The target was a fungal DUF757-domain-containing protein.

Target sequence: MTENFDAEKADNLPEIEKQWAVKATHQAETYWNLLTAIPGSKLRLTTCDDEIYAAFLVTFPNFNIKNIDEDNFKSEKSKAKWREFHRGLENKVEDHNFGTLLRKRVDGEYNAENGVFATRLQFYAIEIARNKQGLNDIHCKRN

Starting minibinder sequence: SNLTPFDREDALEEQLAKVIVILMEKRRGQITERQAKRKLRRVARKMKENGFLRAYRRLMRFIQ

Structure prediction before any mutation:
Amino acid sequence: MTENFDAEKADNLPEIEKQWAVKATHQAETYWNLLTAIPGSKLRLTTCDDEIYAAFLVTFPNFNIKNIDEDNFKSEKSKAKWREFHRGLENKVEDHNFGTLLRKRVDGEYNAENGVFATRLQFYAIEIARNKQGLNDIHCKRN
Amino acid sequence: SNLTPFDREDALEEQLAKVIVILMEKRRGQITERQAKRKLRRVARKMKENGFLRAYRRLMRFIQ
């Protein structure tokens, strides 16, 4: 069984293993480099981006993908919706609970003020939506 | 203070996000390894204060 971060377990302490910290940092840096190199609207993040995006719009029709309010994102109500979302897509996204970093404001960079912890599936759902709506295109430096 | 199970997860996740940010800053050359270790020790201290002793010990080993 592959070890995954499970945000739903109340008494589990996430293991800060050398591999997790390095992988999560590498993923975030690689993604940022992609956003600066290729317009986000031309990126595909998974083999099933369209399915993830459709499900996201159904589950979260009023989600503000431009600016994530951390308190709302981590609320009990939001967590219940995200749990349902994970259940519907857990067989489509490998390591869907892997802990990663998500930017709160779409127009900002990864930094101390603009980062929030998210699962890989949360990251994909939000960043796929941001990319399909062209919101990340401002970061591309290919001008 | 009396954190619920959800509040405990949120508190730990907040510190984990800071770990990732600090490591990105180091990889980008924005801070030195010494500066990164100092920042990570502050994160570890907060983990200890909040009772996340396993995460604290693991982060301290990672810093070493």

All structures and effects on binding described here were computed, not measured.

## Variant 1: R27Y and R28L

On the binder's first helix, R27 rested against target T25, and R28 formed a salt bridge with target E29. Replacing them with tyrosine and leucine was predicted to be very harmful. The model could not place this variant reliably. Losing the charge pair was a plausible cause, though either substitution could have contributed.

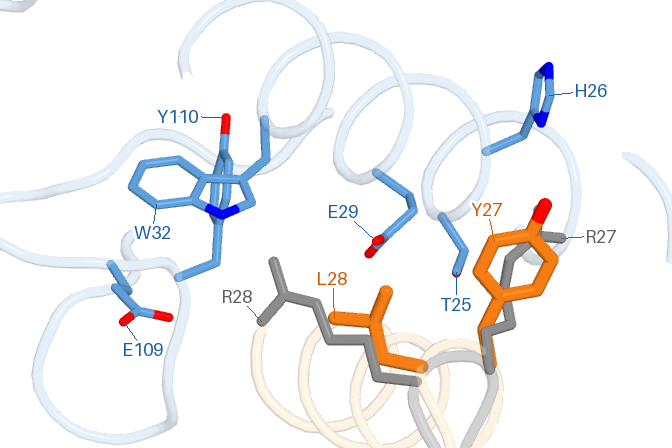
R27Y and R28L overlaid on the earlier pose near target T25, E29 and Y110, with old side chains gray, new ones orange and target residues blue. Dashes in these pictures mark polar contacts in a single prediction; the text counts only contacts that most of the models share.

## Variant 2: L23K

Binder L23, on the same helix, lay against target A21 and T25. With lysine there, computed binding went down sharply, and no dependable complex emerged. This small, uncharged patch probably offered nothing to offset partly burying a positive charge.

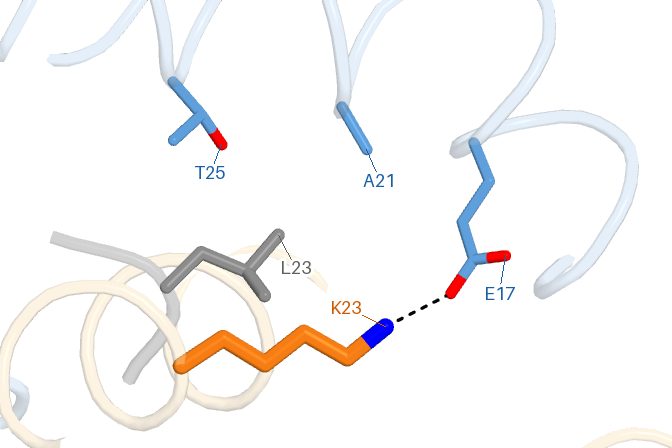
L23K beside target E17, A21 and T25.

## Variant 3: R27P

Proline replaced binder R27, the neighbor of target T25. The variant ranked far lower than the start, and its placement was uncertain. Proline lacks the backbone NH needed for helical hydrogen bonding, so it likely distorted the first helix.

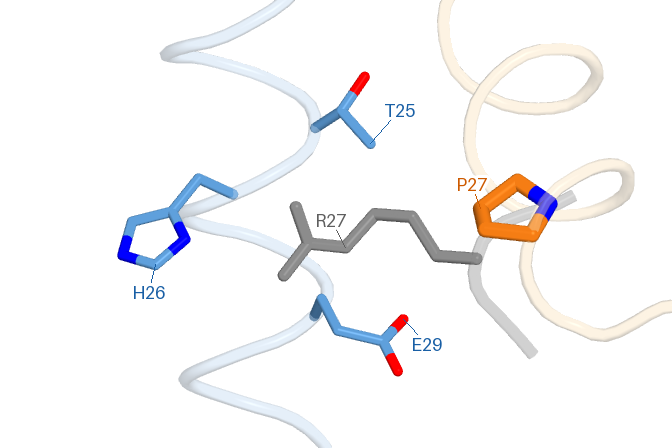
R27P near target T25, H26 and E29.

## Variant 4: R28T and R54H

Binder R28 paired with target E29, while R54, on the third helix, had no consistent partner. Changing them to threonine and histidine made the design much less likely to bind, by the model. No clear binding geometry remained. The lost salt bridge was the likelier explanation, but R28T was not tested alone.

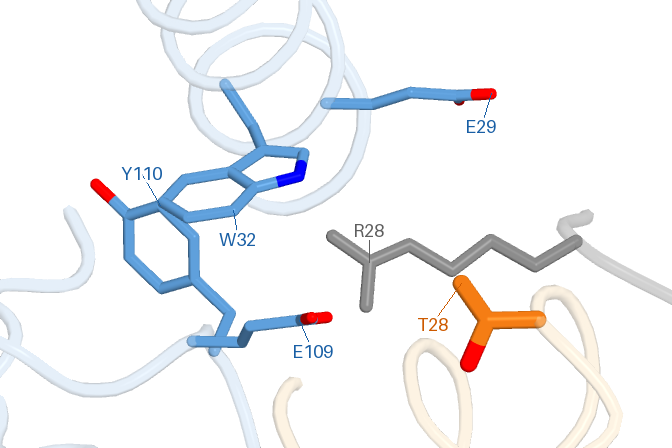
R28T with target E29, W32, E109 and Y110.

## Variant 5: I20A

Binder I20, on the first helix, sat among target W20, A24, T100 and L101. The alanine variant was expected to be a far weaker binder, and it could not be positioned with confidence. A lone methyl group presumably left much of this largely hydrophobic pocket empty.

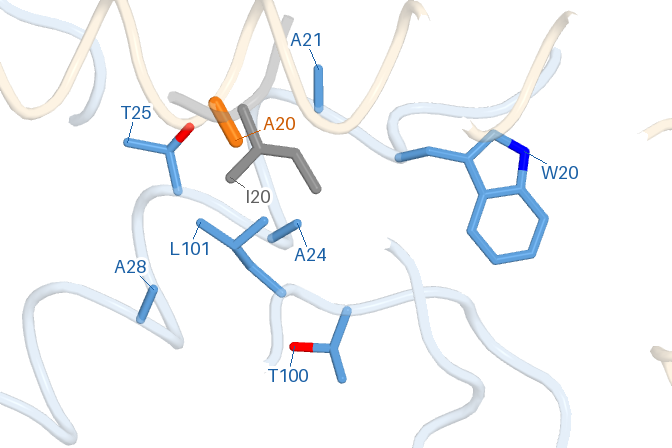
I20A among target W20, A24, T100 and L101.

## Variant 6: V21L

Binder V21, which touched target loop residues N111 and A112, became leucine. This ranked lower than the start, which remained the best design so far.

Leucine kept those neighbors and also reached target L101, Y110 and G115, but the binder shifted. Its L16 left target F117, its F6 moved from target E76 to R83, and its E14 replaced E13 in the salt bridge with target K74. The longer side chain seemed to gain local contact at the expense of the whole helix's fit.

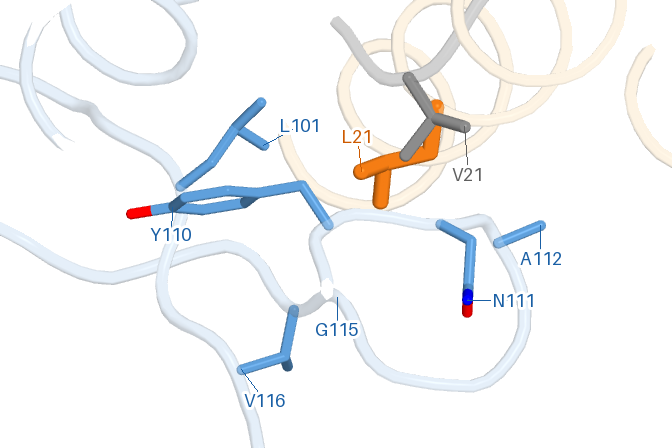
V21L against target L101, Y110, N111, A112 and G115.

## Variant 7: L53Y

Binder L53, on the third helix, made no lasting contact with the target. Substituting tyrosine was predicted to be helpful, and L53Y was carried forward in the best design so far.

The tyrosine found no regular partner either, although the binder moved and its F6 gained contact with target R83. The contacts did not clearly explain the improvement.

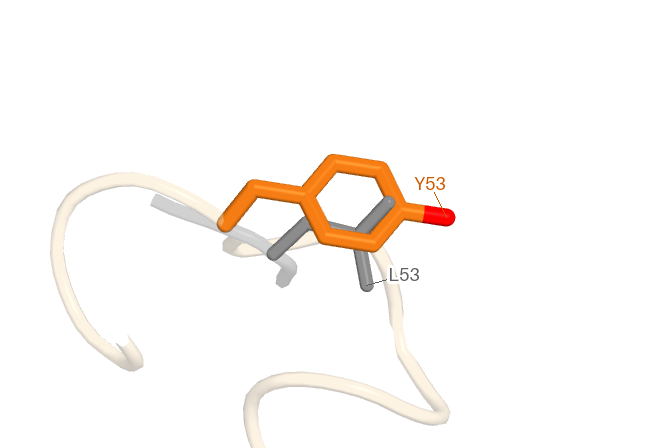
L53Y, with no target residue near enough to show.

## Variant 8: V21L on the L53Y background

With Y53 in place, binder V21 touched target L101, N111 and A112. When it was again changed to leucine, computed binding dropped steeply.

Leucine added target Y110 and G115, and the binder shifted. Once more, its E13 lost the bridge to target K74 and its L16 lost target F117. Binder I20 traded target A24 for A21, binder E25 met target N111, and binder E14 approached the similarly negative target E70. The repeated losses suggested that extra bulk here displaced the helix.

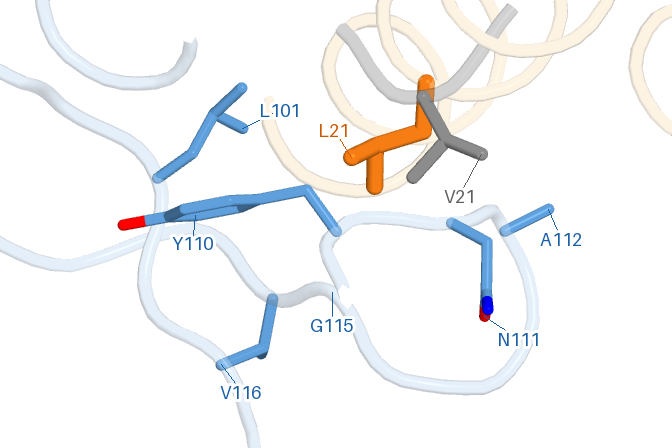
V21L beside target L101, Y110, N111, A112 and G115.

## Variant 9: D10E and L16I

On the first helix, D10 touched target K74 and formed a salt bridge with K79, while binder L16 leaned on target W20 and F117. The glutamate and isoleucine variant ranked far below the best design so far and gave no trustworthy complex. Both substitutions preserved chemical character, so length or branching may have mattered, but their effects could not be separated.

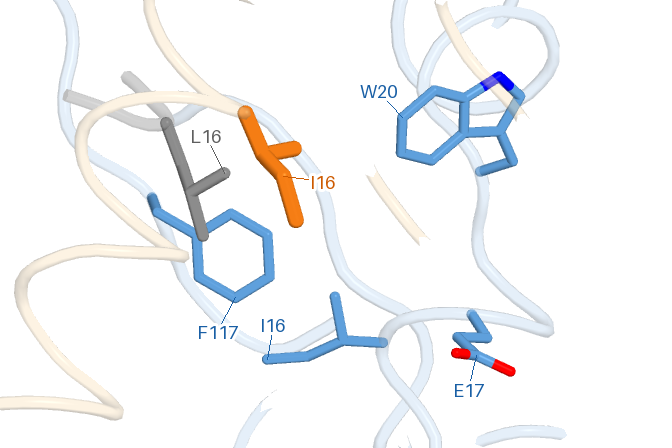
L16I near target I16, E17, W20 and F117.

## Variant 10: I20Y

Tyrosine replaced binder I20 in the pocket formed by target W20, A24, T100 and L101. By the model, this design was far less likely to bind, and its position was unresolved. The ring and its hydroxyl were probably too bulky or too polar. Together with I20A, this pointed to a pocket suited to a medium-sized aliphatic residue.

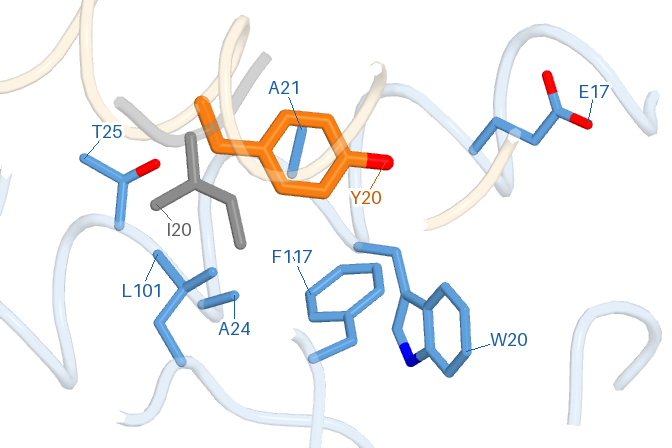
I20Y surrounded by target W20, A24, L101 and F117.

## Variant 11: R28Q and R58L

Binder R28 now hydrogen-bonded to the backbone of target Y110 as well as pairing with E29, and R58, on the binder's third helix, only grazed target E17. Substituting glutamine and leucine was predicted to do substantial harm. No reliable arrangement was found. Neutral glutamine could not preserve the salt bridge, which may explain the result, but this loss of R28, like the earlier ones, came with a second substitution.

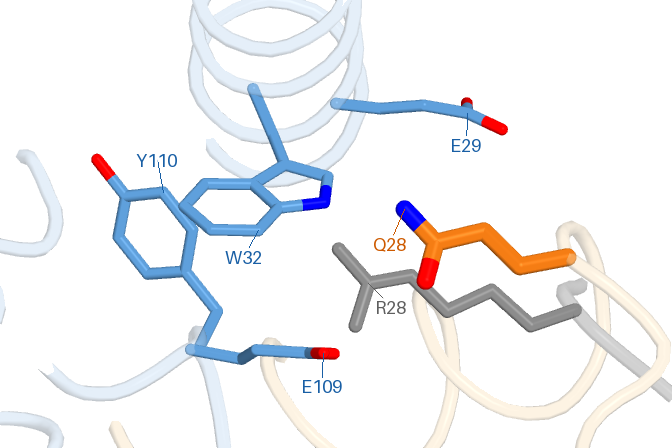
R28Q near target E29, W32, E109 and Y110.

## Variant 12: A17L

Binder A17, on the first helix, sat against target F117. Enlarging it to leucine was expected to give a much weaker binder. The model did not settle on a complex. Alanine likely let the helix approach the aromatic ring closely, leaving little room for more atoms.

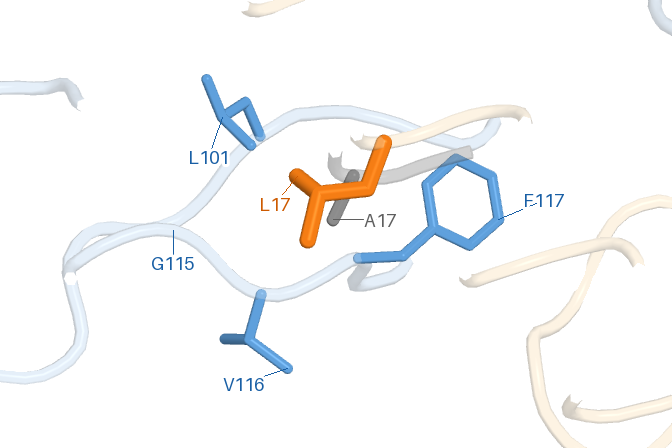
A17L facing target L101, G115, V116 and F117.

## Variant 13: D10Q and V21H

Glutamine replaced binder D10 beside target K74 and K79, and histidine replaced binder V21 beside target L101, N111 and A112. Computed binding fell a long way, leaving no dependable contacts to inspect. A histidine ring may have crowded the site that had disfavored leucine, although D10Q could also have played a part.

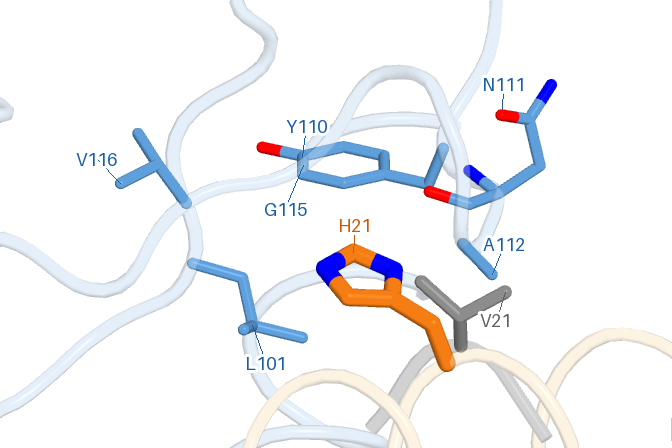
V21H next to target L101, Y110, N111 and A112.

## Variant 14: F52N

F52 lay in a binder loop and had no persistent target partner. The asparagine variant ranked higher, so F52N joined L53Y in the best design so far.

The binder shifted, but N52 did not engage the target steadily either, leaving the gain unexplained by contacts. Asparagine often suits turns, so an effect on the binder's own fold was possible.

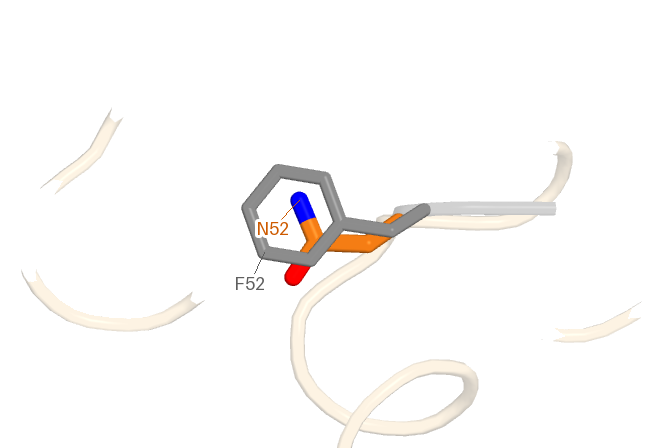
F52N, with no target residue within drawing distance.

## Variant 15: V21S and R58E

Binder V21 still met target L101, N111 and A112, while binder R58 now touched target I16 and formed a salt bridge with E15. With serine and glutamate in their places, the design was predicted to be much less likely to bind. Its placement was unclear. Serine probably gave up hydrophobic contact, and glutamate may have been repelled by target E15; either could have been responsible.

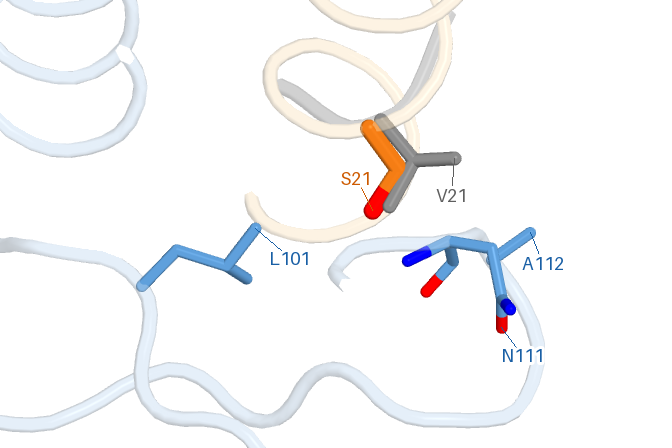
V21S beside target L101, N111 and A112.

## Variant 16: D10N and R27L

Binder D10 held a salt bridge with target K79, and binder R27 only brushed target T25, H26 and E29. With asparagine and leucine substituted, computed binding went up, and both were kept.

N10 hydrogen-bonded to target K79 and the backbone of K74, while binder L27 settled against target E29. As the binder shifted, its E9 formed a salt bridge with target K79, its F6 moved from target W82 and R83 to S75 and E76, and its P5 left target N97. The new polar network may have compensated for the lost aspartate, and leucine may have fitted more snugly, but neither substitution could be credited alone.

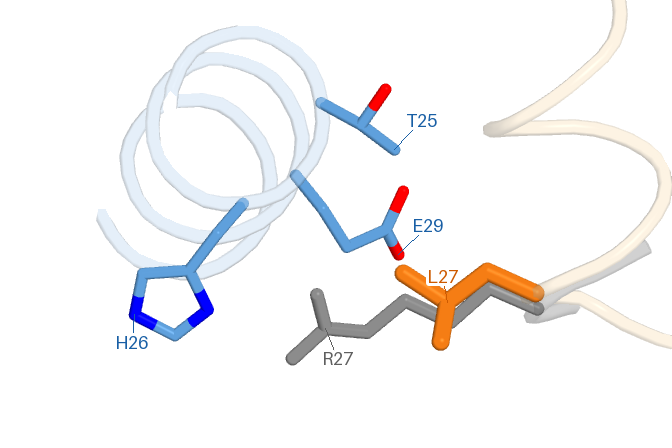
R27L alongside target T25, H26 and E29.

## What the predictions favored

Variant 16 was the best overall. It carried D10N, R27L, F52N and L53Y, ranked far higher than the start, and had a confidently predicted interface.

Final sequence: SNLTPFDRENALEEQLAKVIVILMEKLRGQITERQAKRKLRRVARKMKENGNYRAYRRLMRFIQ

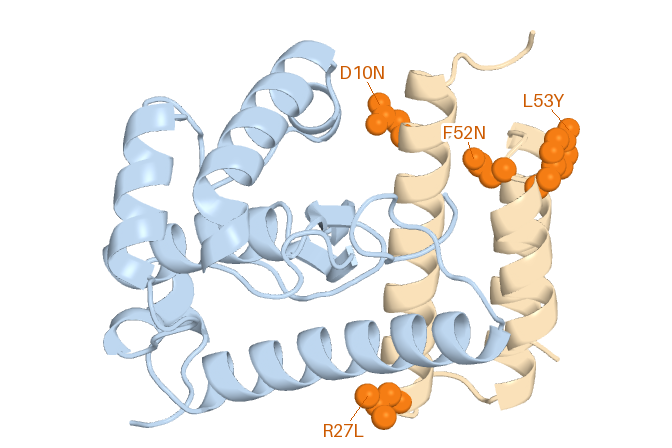
The final complex, with the target pale blue, the binder pale orange and side chains that differ from the start as orange spheres.

The binder's first helix carried most of the interface. At its center, the predictions favored closely sized nonpolar residues: L16 against target W20 and F117, a small A17 against target V116 and F117, I20 in the pocket by target W20 and L101, and a compact V21 by target N111 and A112. Binder L23, M24 and L27 extended this surface along the target helix from A21 to E29.

Polar residues flanked that center. Binder E9, N10 and E13 supplied acidic or hydrogen-bonding groups to the target's K74 and K79 patch, while positive R28 and R58 on the binder paired with target E29 and E17, respectively. Binder R61 and F62 added third-helix contacts, and N52 and Y53 were favored without steadily touching the target.

The predictions argued against extra bulk at binder positions 17 and 21, a much smaller or larger residue at 20, lysine at 23 and proline at 27. They also favored keeping L16, R28 and R58, though that evidence came only from paired substitutions.